Biochemist: The target is a SPOR domain-containing protein from Deinococcus, possibly just one domain of it. Its sequence is MAKFIKLEDGSYVNAAAIHRIHLEKHTDPKFWKLNAQLSKPEGGAEWAYLAGEFGSLKEAEEAVRKLGK

The starting design, a 93-residue minibinder, is NNARRAPLTDAEKRRIARAAREIVPGVDARVTVGRGVEVELPGGLSADEIDRLSDQILAAARRIRPDIDPLVVDDLSMENPNFSDAPVRITIQ

Computed backbone of the complex, before any changes:
Amino acid sequence: MAKFIKLEDGSYVNAAAIHRIHLEKHTDPKFWKLNAQLSKPEGGAEWAYLAGEFGSLKEAEEAVRKLGK
Amino acid sequence: NNARRAPLTDAEKRRIARAAREIVPGVDARVTVGRGVEVELPGGLSADEIDRLSDQILAAARRIRPDIDPLVVDDLSMENPNFSDAPVRITIQ
């Protein structure tokens, strides 16, 4: 069963298209974001933010674990 | 849409690397070509410790360049997203 993950811009991607995640610490206000490296048919890196913000690194890590199952 | 943020200068990168070493003595902080500064934290830190150190490093970097935001605090492969005792790499750009 395909799992679809919402991006910050409101679109969806197949979870299988996500290869790497950057855990990002933002300030003013403080929060964590997940920036995902997506498959590109023509090569190169394409990065997009996943929907959602996290109040701690632990919560962000938990969200990444849920993507990986 | 063009990014308007100027790249970090070599002098800014060196100052940021020095500040990181003051926060975490013995940390491997390196100036990189094109990407800014990479800081490798020691392994075995808890998520709470990494969170606090990330705050301190970001604050110190922003005293040098106020437009630094965000930090990349880790780079995870989706093939093995379990977190280990391995060192965490912070990228400042």

Where does it sit?

Structural biologist: Its third strand pairs with the target strand around I21 to K25, its second helix meets target K25, W32 and L57, and a loop reaches target V64 and R65. All structures and outcomes here are a model's predictions, plausible but unconfirmed by experiment.

Biochemist: The first round is D55E. In the second helix, binder D55 forms a salt bridge with target K25 and touches K30.

Structural biologist: Predicted binding hardly changes, so the starting design remains the reference, our best so far. The longer acid moves its salt bridge to K30, probably an even trade, though binder R62 also loses its bridge to target D28.

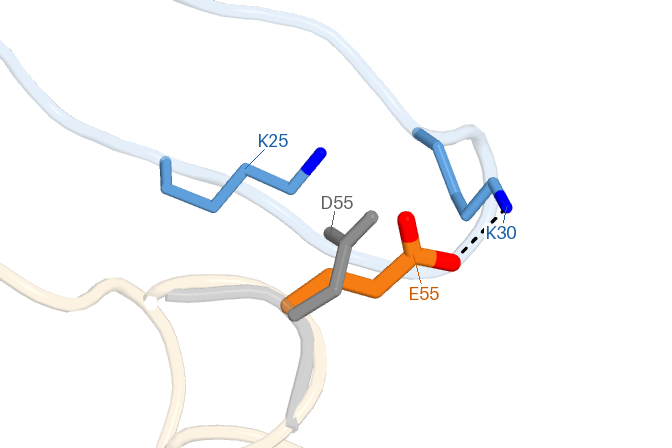
D55E beside target K25 and K30, with the old side chain gray, the new one orange and target residues blue. Only one of the repeated predictions is pictured each time, with dashes for its possible hydrogen bonds; a bond that most other predictions lack is treated as absent in the text.

Biochemist: What about S77Q? This strand serine only grazes target H19 and R20.

Structural biologist: The calculation is indifferent, and the reference stands. Glutamine merely brushes the same residues.

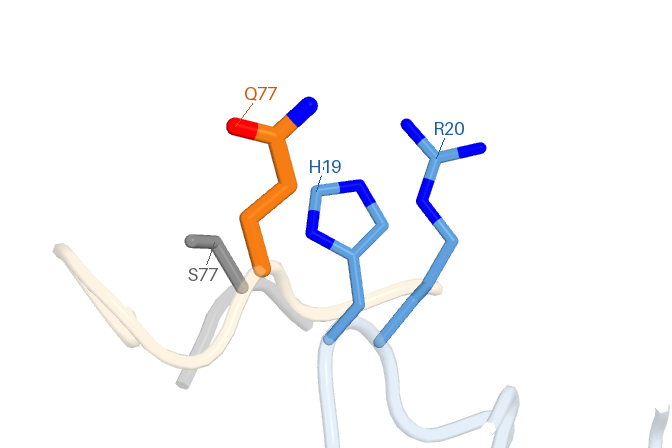
S77Q with target H19 and R20.

Biochemist: Next is D51N+N82D. Helix residue D51 pairs with target K25's charge and hydrogen-bonds to W32 and the L57 backbone. Loop residue N82 has no lasting contact.

Structural biologist: The pair is strongly disfavored by the calculation and dropped. No reliable pose emerges. Neutralizing D51 is a plausible cause, but the replacements are not separated.

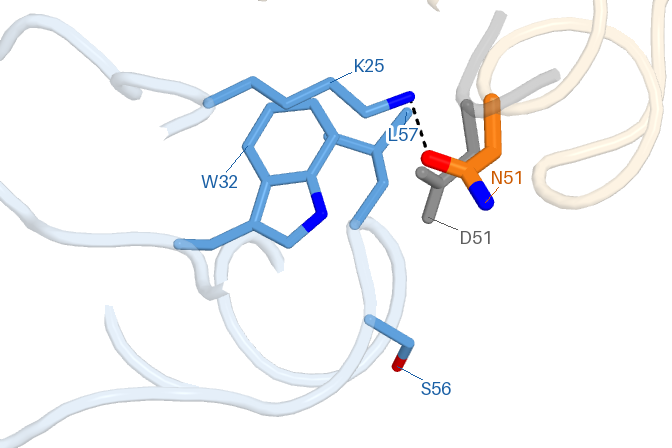
D51N with target K25, W32, S56 and L57.

Biochemist: And V72T+D75Y, in the strand? V72 rests against target H22, as does D75, which also forms a salt bridge with R20.

Structural biologist: Predicted binding stays level, and neither is kept. T72 still touches H22, while Y75 lies against target L23 and hydrogen-bonds to E61. That may offset losing the salt bridge and the backbone bonds of binder D74 and L76.

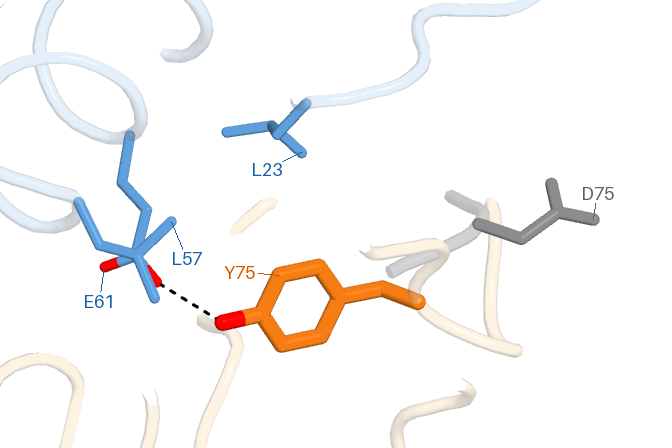
D75Y with target L23, L57 and E61, the old binder laid onto the new pose.

Biochemist: Then S54Q+L71N. Helix residue S54 skims target K25 and W32, and strand residue L71 bonds to K25, backbone to backbone.

Structural biologist: This is predicted to diminish binding sharply, so the reference holds. The model finds no convincing arrangement, and either replacement could be responsible.

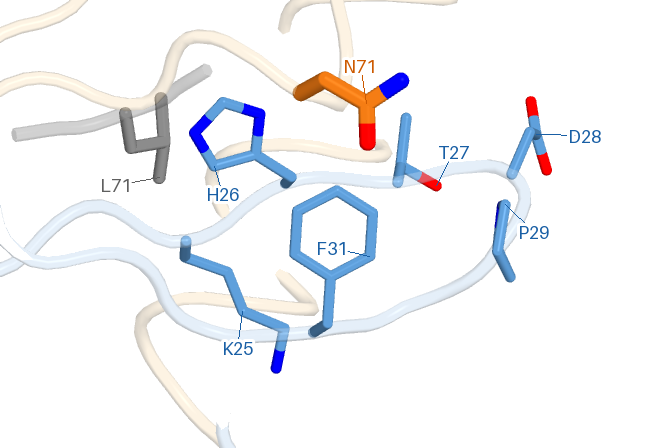
L71N laid onto the earlier design's pose, with target K25, H26, T27, D28, P29 and F31.

Biochemist: What does L71F do alone, at that same backbone link to target K25?

Structural biologist: The calculation disfavors it heavily, and it is discarded. Phenylalanine leans on target E24 without the backbone bond. Binder D51 and S54 gain bonds to K25, but R62 and D69 stop packing against target T27, and P70 leaves E24. The ring may unsettle this end of the interface.

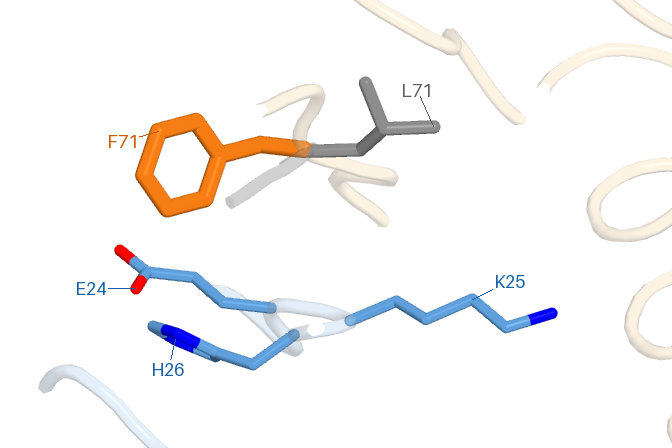
L71F with target E24, K25 and H26.

Biochemist: Now D74V+F83V. D74 touches target L23 and pairs with its backbone. Loop residue F83 lies against target E61, V64 and R65.

Structural biologist: Together they are predicted to boost binding, and become the new reference. V74 keeps both L23 interactions, while V83 has no stable contact here. Valine suits a strand and plausibly makes a better neighbor for leucine than an acid does, but neither replacement can take sole credit.

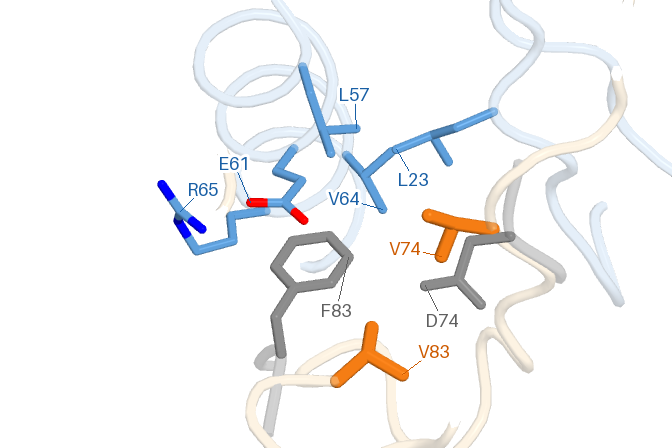
D74V+F83V with target L23, L57, E61, V64 and R65.

Biochemist: How about P70S? That strand proline sits against target E24 and H26.

Structural biologist: It is disfavored by the calculation, so proline stays. Serine retains only H26, and the binder shifts. V74 leaves target L23, while binder D75 loses its salt bridge to R20 and approaches the like-charged E61. Proline's rigidity may help align the strand.

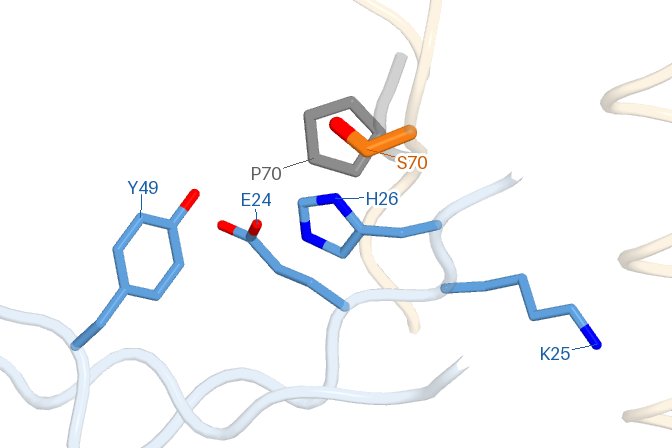
P70S with target E24, K25, H26 and Y49.

Biochemist: Next, L58F+L71I. Helix residue L58 just brushes target K25, H26 and T27, and L71 still has its backbone bond to K25.

Structural biologist: The calculation shows no real preference, and the reference is unchanged. F58 settles against T27, while I71 makes no consistent contact. So losing that backbone bond is not always costly.

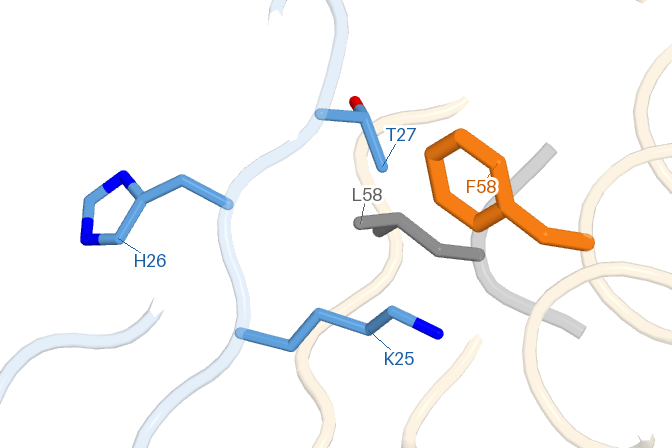
L58F with target K25, H26 and T27.

Biochemist: What of S77D, at the serine that grazes target H19 and R20?

Structural biologist: This replacement is favored by the calculation and joins the reference. Aspartate forms a salt bridge with R20. Since neutral glutamine made no difference earlier, charge is the likely reason. Binder M78 also gains contact with target V64, and binder N82 hydrogen-bonds to R65.

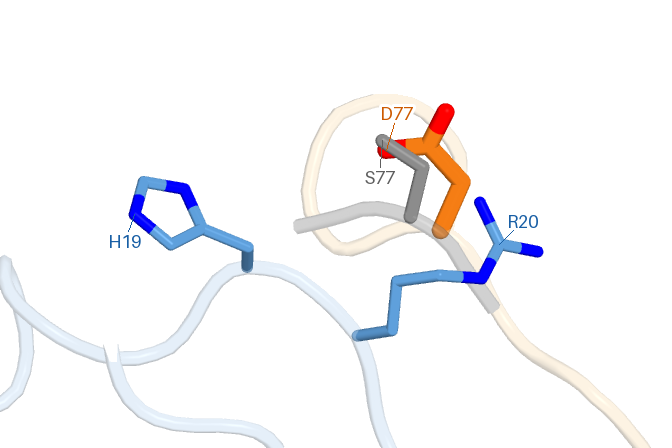
S77D with target H19 and R20.

Biochemist: Then L71K. In this reference, L71 no longer holds any steady target contact.

Structural biologist: Binding is predicted to be much the same, so leucine remains. Lysine makes no lasting contact either. The position may matter little in this pose, though the contacts do not fully explain its mixed results.

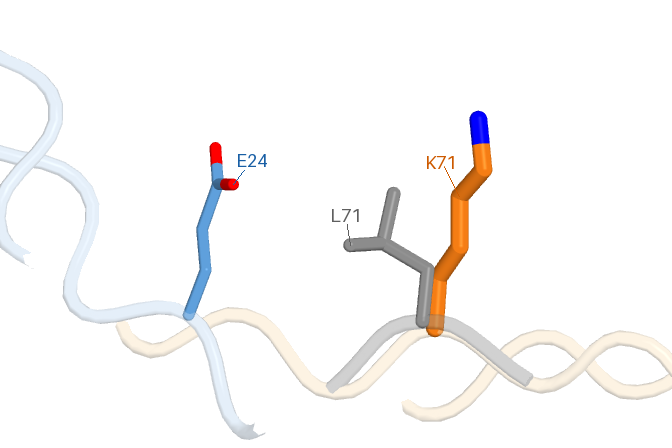
L71K with target E24.

Biochemist: And R62Q+N82Q? Helix residue R62 hydrogen-bonds to target T27, and N82 to target R65.

Structural biologist: The pair is neither favored nor disfavored, and is not adopted. Q62 only grazes target D28, and Q82 brushes E61 and R65. Binder D75 also loses its backbone bond to R20. These bonds appear dispensable.

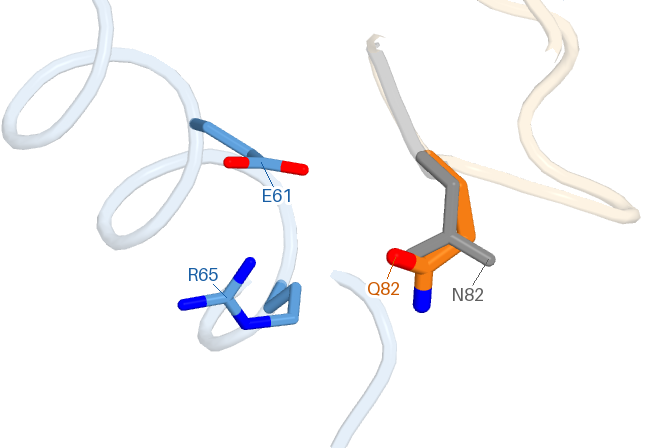
N82Q with target E61 and R65.

Biochemist: What about P81I, in the loop? The proline's backbone hydrogen-bonds to target R65.

Structural biologist: No appreciable change in binding is predicted, and the reference stays. Isoleucine keeps that bond and nestles against target V64 and R65, but binder N82 loses its R65 bond, perhaps canceling the gain.

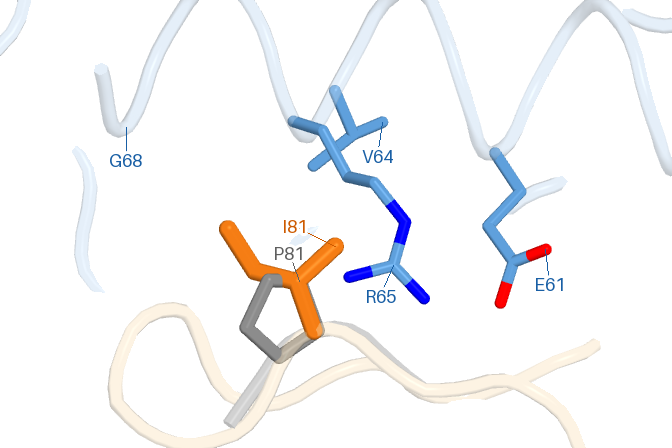
P81I with target E61, V64, R65 and G68.

Biochemist: Now V73L. This strand valine currently rests on target H22.

Structural biologist: The calculation rates them about equally, so valine is retained. Leucine touches the same histidine, and its extra size apparently adds nothing.

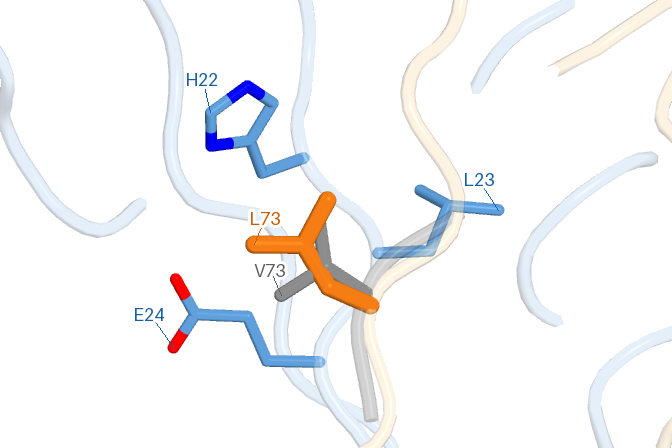
V73L with target H22, L23 and E24.

Biochemist: And D51Y? The aspartate has its salt bridge to target K25, plus hydrogen bonds to K25, W32 and the L57 backbone.

Structural biologist: It is predicted to diminish binding greatly and is rejected. Tyrosine merely lies against K25, with the whole polar network gone. Binder A47, S54 and N82 lose contacts too. Together with the earlier pair containing D51N, this suggests the spot needs a compact acid.

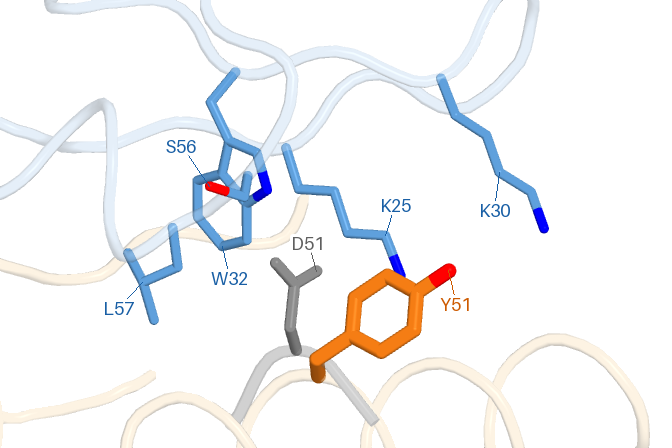
D51Y with target K25, K30, W32, S56 and L57.

Biochemist: What about D48W? This helix aspartate scarcely reaches target K58.

Structural biologist: Predicted binding is essentially unaffected, and the reference holds. Tryptophan finds no steady partner, so its large surface probably goes unused.

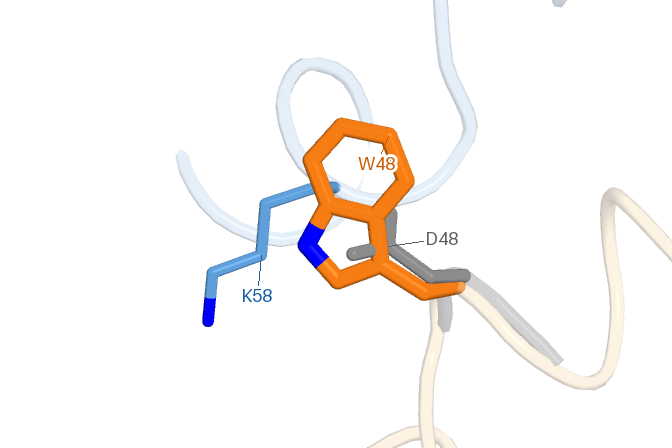
D48W with target K58.

Biochemist: Which design comes out best overall?

Structural biologist: The one carrying D74V+S77D+F83V, which is strongly favored over the start and has a confidently modelled interface. Its sequence is NNARRAPLTDAEKRRIARAAREIVPGVDARVTVGRGVEVELPGGLSADEIDRLSDQILAAARRIRPDIDPLVVVDLDMENPNVSDAPVRITIQ

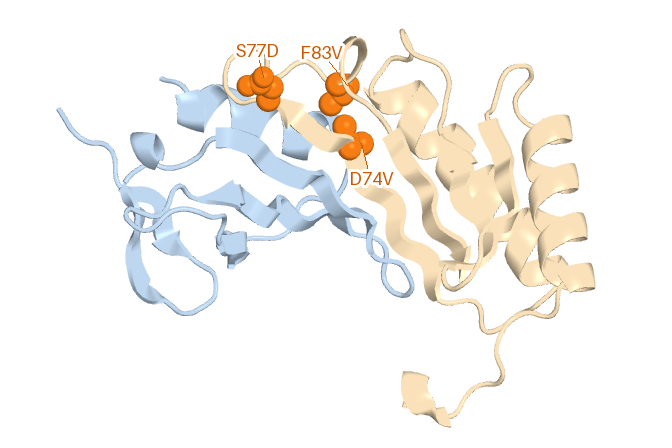
The final complex, with the target pale blue, the binder pale orange and side chains that differ from the start as orange spheres.

Biochemist: So what does this target want from a binder?

Structural biologist: The predictions favor a strand running along the target's own. In the final design, the backbones of binder V72, V74, L76 and M78 pair with target K25, L23, I21 and H19. Nonpolar side chains seem to suit the target's oily patch, with V74 against L23, W32 and L57, L76 against L23 and V64, and M78 against I18, I21 and V64. Binder A47, I50 and V83 also cover target L57.

Acids are favored opposite the target's positive charges. Binder D51 appears central, linking target K25, W32 and L57, and D77 adds a salt bridge to R20. Binder D55 and D75 make salt bridges too, but look more replaceable.

The predictions argue against swapping D51 for a bulky neutral residue, trading P70 for serine, or putting phenylalanine at binder position 71 while it pairs with the target. Larger side chains at binder positions 48, 73 and 81 bring no predicted gain.